A tryptophan on a strand of the target, a Streptomyces SMI1/KNR4 family protein, marks one end of a site that continues along a helix rich in phenylalanine, leucine and glutamate. The starting design, a 90-residue minibinder, meets this surface with three helices. All structures and binding outcomes here are computed predictions, not assay results.

Target sequence: MWDDDSEGEYTPLTPSLEQFLTSFVLQETVFGCRNLATTSEPAALPDQSIPLWLDGWYVFEEPSHSFWSVDSALVADISGTRWIGWNGPDAPSAELGKLQMIRG

Starting binder: HDDRDDRARRLRRELRRRQRRYIYRWIRYASDDRERRLVREFLPLYPSWQRRFRSLNDDDPGGRPNVADLVRDFLRKLPRFFRDFYRRYH

A model of the two together, with the target as the first chain:
Amino acid sequence: MWDDDSEGEYTPLTPSLEQFLTSFVLQETVFGCRNLATTSEPAALPDQSIPLWLDGWYVFEEPSHSFWSVDSALVADISGTRWIGWNGPDAPSAELGKLQMIRG
Amino acid sequence: HDDRDDRARRLRRELRRRQRRYIYRWIRYASDDRERRLVREFLPLYPSWQRRFRSLNDDDPGGRPNVADLVRDFLRKLPRFFRDFYRRYH
Repeated sequence: MWDDDSEGEYTPLTPSLEQFLTSFVLQETVFGCRNLATTSEPAALPDQSIPLWLDGWYVFEEPSHSFWSVDSALVADISGTRWIGWNGPDAPSAELGKLQMIRG
Repeated sequence: HDDRDDRARRLRRELRRRQRRYIYRWIRYASDDRERRLVREFLPLYPSWQRRFRSLNDDDPGGRPNVADLVRDFLRKLPRFFRDFYRRYH
């Protein structure tokens, strides 16, 4: 079986409904955390990061979404912007980037 | 400072508006009744899940699991939800 890179013409052009719903839940969960920060200058993810869902399809005709957990924080990279959500009082690692607080 | 906060708030609102438009597109333009039904069964699960995640306090001594643990558990259960749905409509 060929992979998509070797055939190109088998690359799906639209997201599946399952992937759309999954991406929707993940994005809304990050935005729904008690504390929310963002950065347009994301740094490399630290060693303790755990991938949750990587390089999803183009949802809503946008670039891919990727999600991690880093300690107790949720991290989403969406179209070159990183969003960080957490519920606890401790700020997430500065290794995630230069953060701009949105809510908290 | 205030200008950066305003820009970030606007970006968040635009992303959420876009997501809601795509949900309505899937409901309105789904080509088959299974897709419409899946969206309709999925939507009620989300508000209760969102309330649960917002109520977590990661530093509460009695508050286990933390939000990341809860998300990982939910993600493990999503494929089962989809599989059970499609089995009913096969």

Each variant carries substitutions in the template, the best binder up to that point.

## Variant 1: positions 4 and 72

Arginine 4 and arginine 72 both change to glutamine. The first rests against target Gln100; the second touches target Leu52 and hydrogen-bonds to Ser69. The pair is predicted to be neutral for binding, and the template stays. The glutamines keep the packing but not the hydrogen bond, which may be dispensable or offset by a new salt bridge from binder Asp58 to target Arg34.

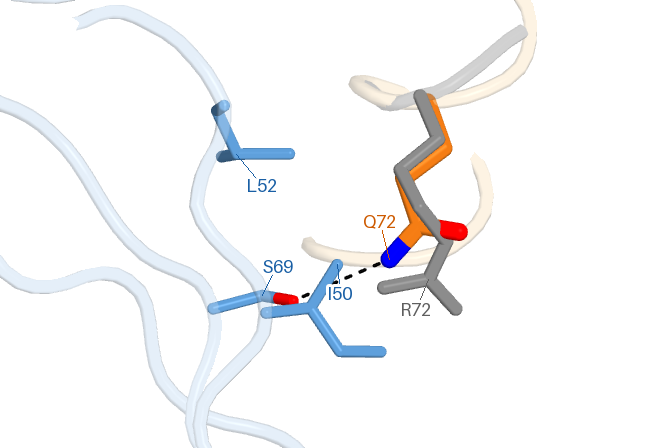
Arginine 72 (gray) to glutamine (orange), with target Ile50, Leu52 and Ser69 (blue). Throughout, dashed lines are the polar contacts of just the one model drawn; the discussion ignores those that don't recur across predictions.

## Variant 2: positions 8, 22 and 65

The substitutions are alanine 8 to proline, tyrosine 22 to glutamine and proline 65 to isoleucine. Ala8 touches target Ile102, Tyr22 meets target Phe20 and Phe60, and Pro65 has no steady partner. Predicted affinity exceeds the template's, and all three carry forward. Pro8 adds target Thr38 and Gln100, Gln22 trades Phe60 for Val59, and Ile65 stays off the interface. Proline's ring may cover the target's strands better, though its effect is not isolated.

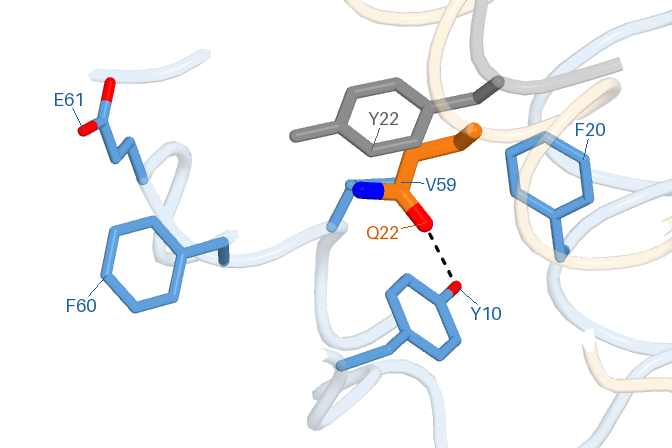
Tyrosine 22 to glutamine, with target Phe20, Val59 and Phe60.

## Variant 3: positions 19, 25 and 29

Glutamine 19 changes to leucine, arginine 25 to glycine and tyrosine 29 to glutamate. Gln19 touches target Phe24 and hydrogen-bonds to Gln27; the other two share target Tyr10, with Tyr29 also reaching Trp2 and Glu9. In the model, this set disfavors binding and is dropped. Leu19 packs more widely without the hydrogen bond, but Gly25 and Glu29 only graze Tyr10. Lost packing, or glycine loosening the helix, could be responsible.

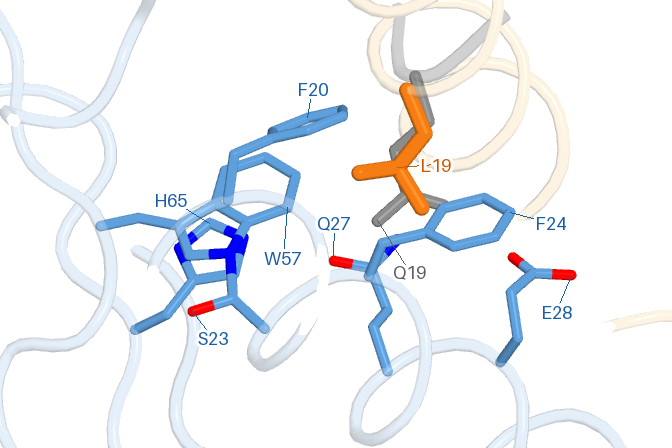
Glutamine 19 to leucine, with target Phe20, Phe24, Gln27 and Trp57.

## Variant 4: positions 66 and 68

Asparagine 66, against target Ser72, changes to lysine, and alanine 68, skimming target Ser69, Asp71 and Leu74, to tryptophan. The variant is predicted to engage the target far less strongly than the template. It cannot be placed reliably, so its contacts are unknown. Tryptophan may be too bulky for alanine's space.

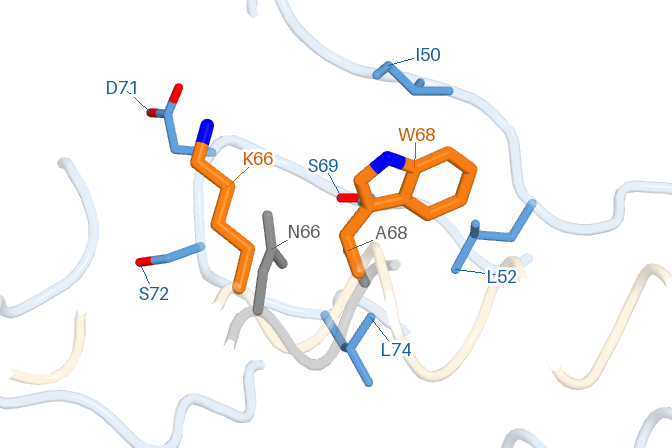
Alanine 68 to tryptophan and asparagine 66 to lysine, with target Ser69, Ser72 and Leu74.

## Variant 5: positions 29, 49 and 63

Tyrosine 29 changes to phenylalanine, tryptophan 49 to glutamine and glycine 63 to alanine. Tyr29 lies on target Trp2, Glu9 and Tyr10, Trp49 hydrogen-bonds to target Thr29, and Gly63 brushes target loops. The combination is predicted to be detrimental. The binder shifts, and none of the new residues holds a steady contact. The tyrosine hydroxyl, the indole or glycine's flexibility could each matter.

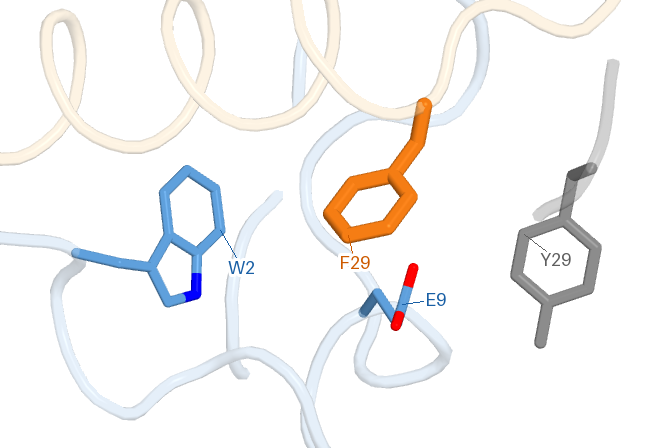
Tyrosine 29 to phenylalanine, the template overlaid on the variant's pose, with target Trp2 and Glu9.

## Variant 6: positions 18, 25 and 60

Arginine 18 changes to phenylalanine, arginine 25 to leucine and aspartate 60 to glutamate. The originals respectively graze target Glu61, touch Tyr10 and make a backbone hydrogen bond with Arg34. Computed affinity trails the template's by a wide margin. No dependable placement emerges; replacing two charges with greasy groups may ill suit this partly acidic edge of the site.

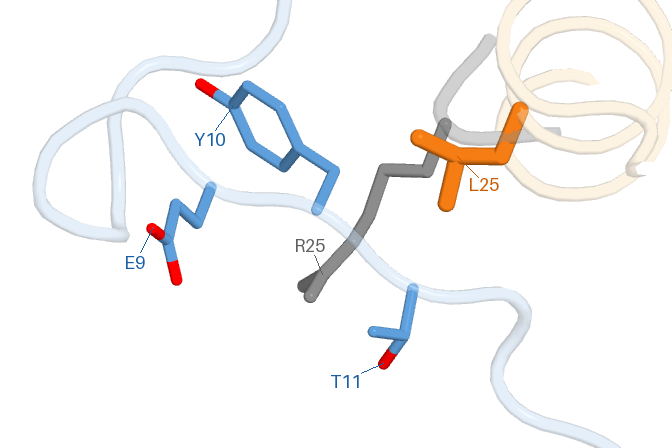
Arginine 25 to leucine, with target Glu9, Tyr10 and Thr11.

## Variant 7: positions 5, 75 and 82

Aspartate 5 changes to alanine, leucine 75 to phenylalanine and phenylalanine 82 to methionine. Asp5 skims target Gln100, Leu75 sits against target Leu26 and Leu52, and Phe82 covers target Glu18 and Leu21. Applied to the template, the set strongly disfavors predicted binding. The complex is too uncertain to read, but reshaping two hydrophobic contacts may unseat the third helix.

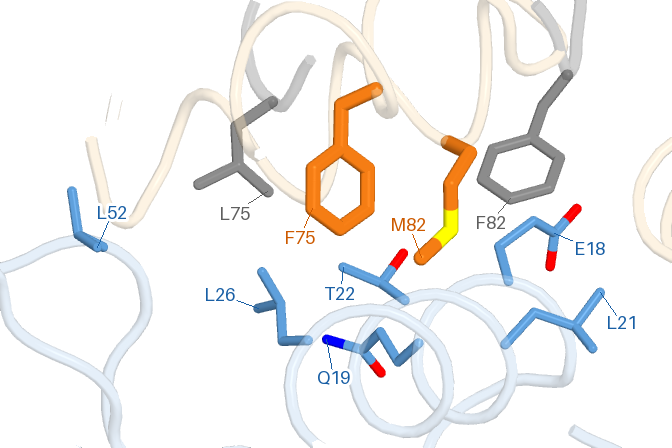
Leucine 75 to phenylalanine and phenylalanine 82 to methionine, overlaid on the template's pose, with target Glu18, Leu21, Leu26 and Leu52.

## Variant 8: positions 19 and 26

Glutamine 19, the partner of target Phe24 and Gln27, changes to methionine, and tryptophan 26, on target Pro12, Ser16, Leu17 and Phe20, to tyrosine. The variant is expected to engage more strongly and becomes the template. Met19 gives up the hydrogen bond but spans target Phe20, Ser23, Phe24 and Gln27, while Tyr26 keeps Leu17 and Phe20. A flexible nonpolar chain plausibly suits this aromatic patch. Leucine also spreads here in variant 3, where its companions may mask a benefit.

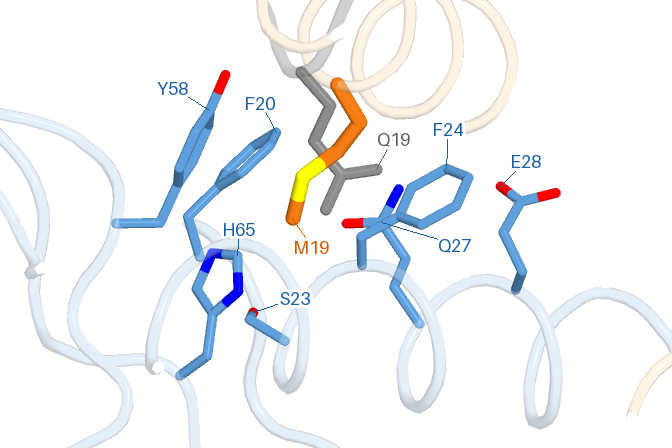
Glutamine 19 to methionine, with target Phe20, Ser23, Phe24 and Gln27.

## Variant 9: positions 11, 75 and 82

Leucine 11 changes to glutamine, leucine 75 to tyrosine and phenylalanine 82 to glutamate. Leu11 touches target Thr81 and Trp83, Leu75 meets target Leu26, Leu52 and Trp53, and Phe82 rests on target Glu18. The set is predicted to be severely detrimental, leaving no trustworthy arrangement. Polar groups on hydrophobic patches are a likely cost, and Glu82 could repel target Glu18.

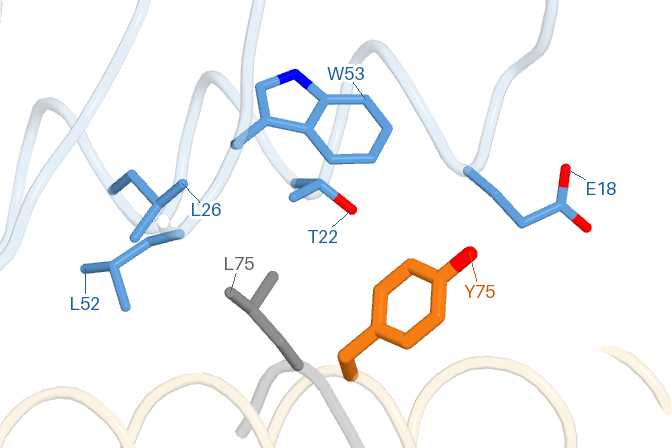
Leucine 75 to tyrosine, with target Leu26, Leu52 and Trp53.

## Variant 10: positions 53 and 61

Phenylalanine 53, on target Thr29, Gly32 and Cys33, changes to leucine, and proline 61, brushing target Arg34, to glycine. Modelled affinity about equals that of the template, which is retained. Leu53 keeps Thr29 and Gly32, and Gly61 has no lasting contact, suggesting that a smaller hydrophobe suffices at 53.

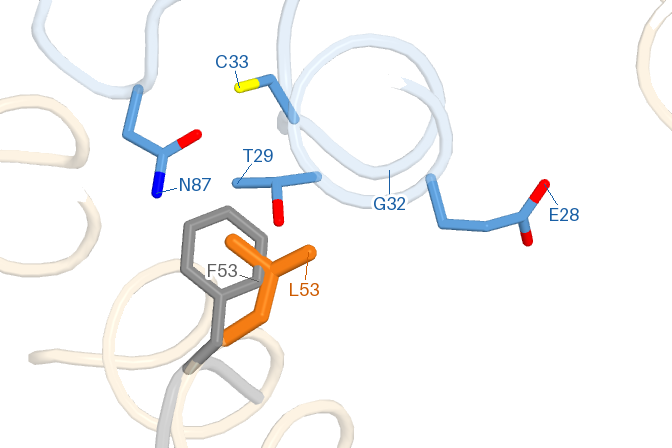
Phenylalanine 53 to leucine, with target Thr29, Gly32 and Cys33.

## Variant 11: positions 5, 16 and 75

Aspartate 5 changes to threonine, arginine 16 to serine and leucine 75 to tryptophan. Asp5 grazes target Gln100, Arg16 salt-bridges target Glu28 and leans on Phe31, and Leu75 meets target Leu26, Leu52 and Trp53. Together the substitutions disfavor binding in the model. Thr5 stays peripheral, Ser16 offers only a hydrogen bond to Glu28, and Trp75 exchanges Leu52 for target Thr22. The lost charge pair is one plausible cause.

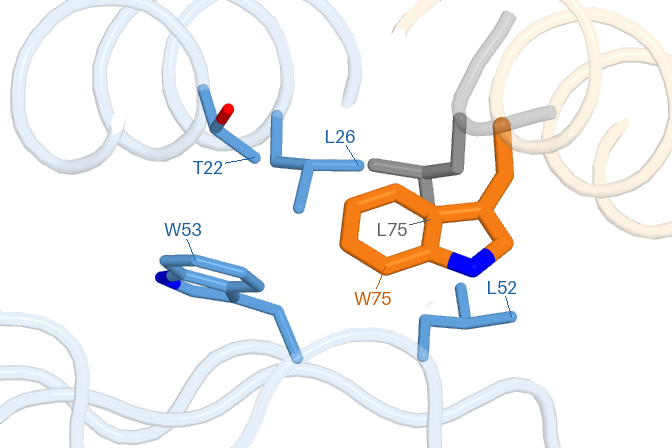
Leucine 75 to tryptophan, with target Thr22, Leu26, Leu52 and Trp53.

## Variant 12: positions 12 and 79

Arginine 12 changes to methionine and proline 79 to alanine. Arg12 lies on target Phe31 and Trp83, close to Arg103; Pro79 has no steady contact. The variant is predicted to engage more strongly than the template and replaces it. Met12 keeps both aromatic partners without setting positive charges side by side. Ala79, still off the interface, may steady the third helix, so either could contribute.

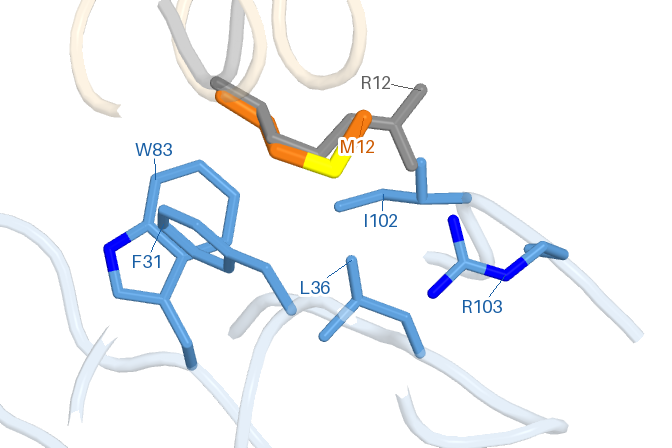
Arginine 12 to methionine, with target Phe31, Trp83 and Arg103.

## Variant 13: positions 15 and 56

Leucine 15 changes to phenylalanine and leucine 56 to glutamine. Leu15 nestles among target Phe31, Ile78, Ser79 and Trp83, with a backbone hydrogen bond to Gln27; Leu56 skims target Arg34. The pair is predicted to be beneficial and carries forward. Phe15 has the same partners and Gln56 no steady ones, so these contacts do not explain the gain. The larger ring may fill the hollow more snugly.

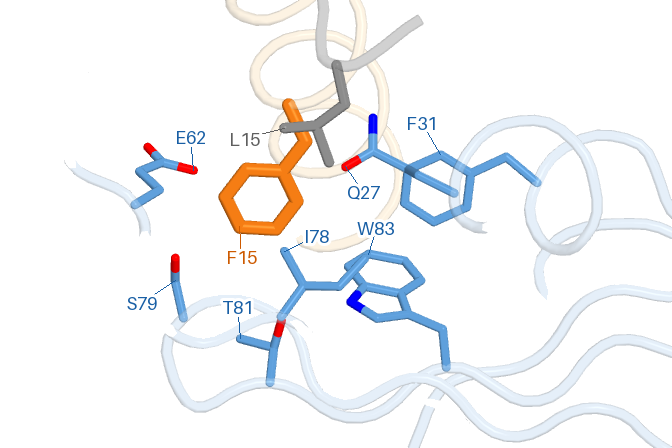
Leucine 15 to phenylalanine, with target Phe31, Ile78, Ser79 and Trp83.

## Variant 14: positions 25 and 50

Arginine 25, now without a steady partner, changes to tyrosine, and glutamine 50, hydrogen-bonded to the backbone of target Glu28, to methionine. Predicted affinity trails the template's. The binder shifts, Tyr25 finds no partner, and Met50 only grazes target Glu28 and Thr29. Methionine cannot donate that hydrogen bond, which may help position the second helix.

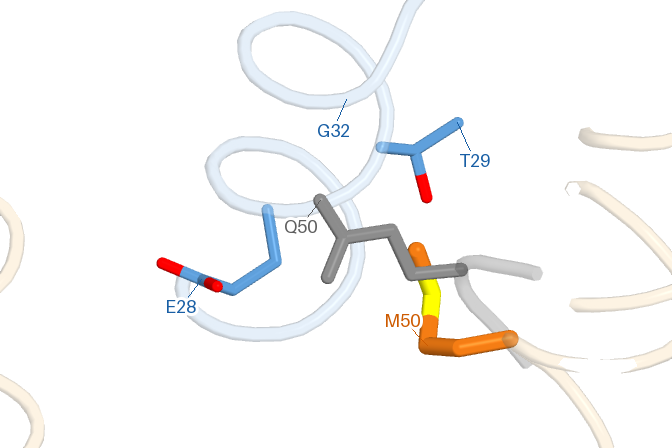
Glutamine 50 to methionine, with target Glu28, Thr29 and Gly32.

## Variant 15: positions 12 and 16

Methionine 12, on target Phe31 and Trp83, changes to threonine, and arginine 16, on target Glu28 and Phe31, to serine. The pair heavily disfavors computed binding. Thr12 keeps both partners, but Ser16 again reduces the salt bridge to a hydrogen bond, and binder Leu11 leaves target Thr81 and Trp83. Shorter side chains probably loosen the first helix's hold.

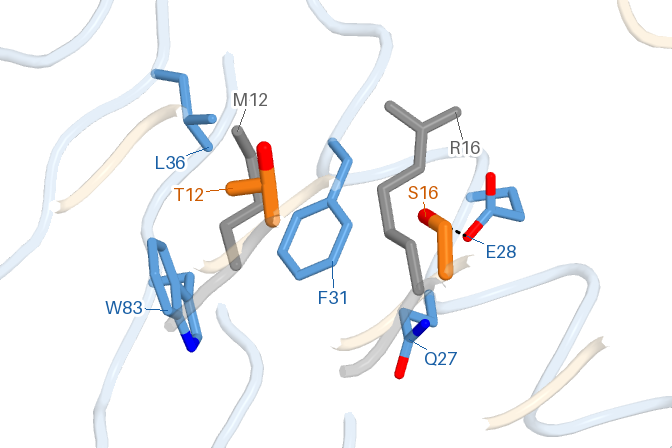
Methionine 12 to threonine and arginine 16 to serine, with target Glu28, Phe31 and Trp83.

## Variant 16: positions 11 and 35

Leucine 11, against target Thr81 and Trp83, changes to glutamine, and glutamate 35, against target Leu17, to aspartate. The variant is predicted to engage less strongly than the template. Asp35 keeps its contact, but Gln11 loses Thr81, and the binder's Gln50 hydrogen bond and Asp58 salt bridge disappear. An amide likely suits the surface beside target Trp83 less well than leucine.

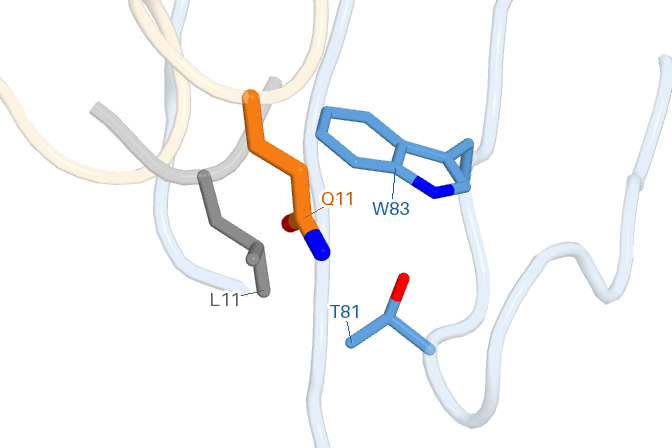
Leucine 11 to glutamine, with target Thr81 and Trp83.

## What the target wants

The best design is variant 13, which includes the substitutions of variants 2, 8 and 12. It is predicted to bind far better than the start, with a confidently modelled interface.

Final binder: HDDRDDRPRRLMREFRRRMRRQIYRYIRYASDDRERRLVREFLPLYPSWQRRFRSQNDDDPGGRINVADLVRDFLRKLARFFRDFYRRYH

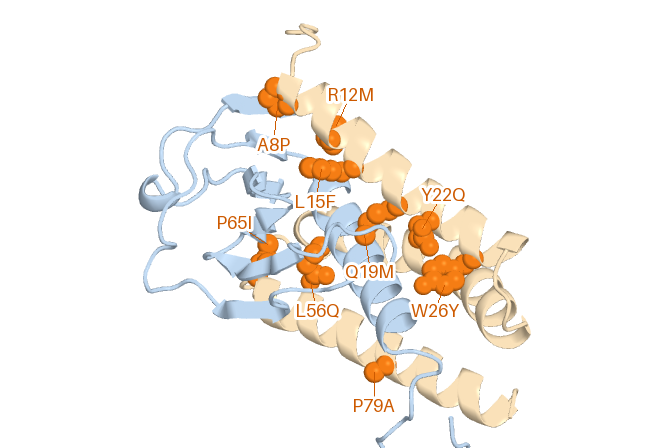
The final complex, with the target pale blue, the binder pale orange and side chains that differ from the start as orange spheres.

The predictions favor a first helix with a largely nonpolar face: proline at 8 against target Ile102, leucine, methionine and phenylalanine at 11, 12 and 15 around target Trp83, and methionine at 19 across target Phe20 and Phe24. Target Glu28 is best served by arginine at 16 for its charge and glutamine at 50 for its backbone. Position 53 appears to accept phenylalanine or leucine, while the third helix fares best with alanine at 68, leucine at 75 and phenylalanine at 82.

They argue against aromatics at 75, bulk at 68, glutamine at 11, serine at 16 and positive charge beside target Arg103. Every variant replacing binder Arg25 or Tyr29 also fares worse, although neither holds a steady contact in the final complex. Because substitutions always come in groups, each single-position preference remains an inference.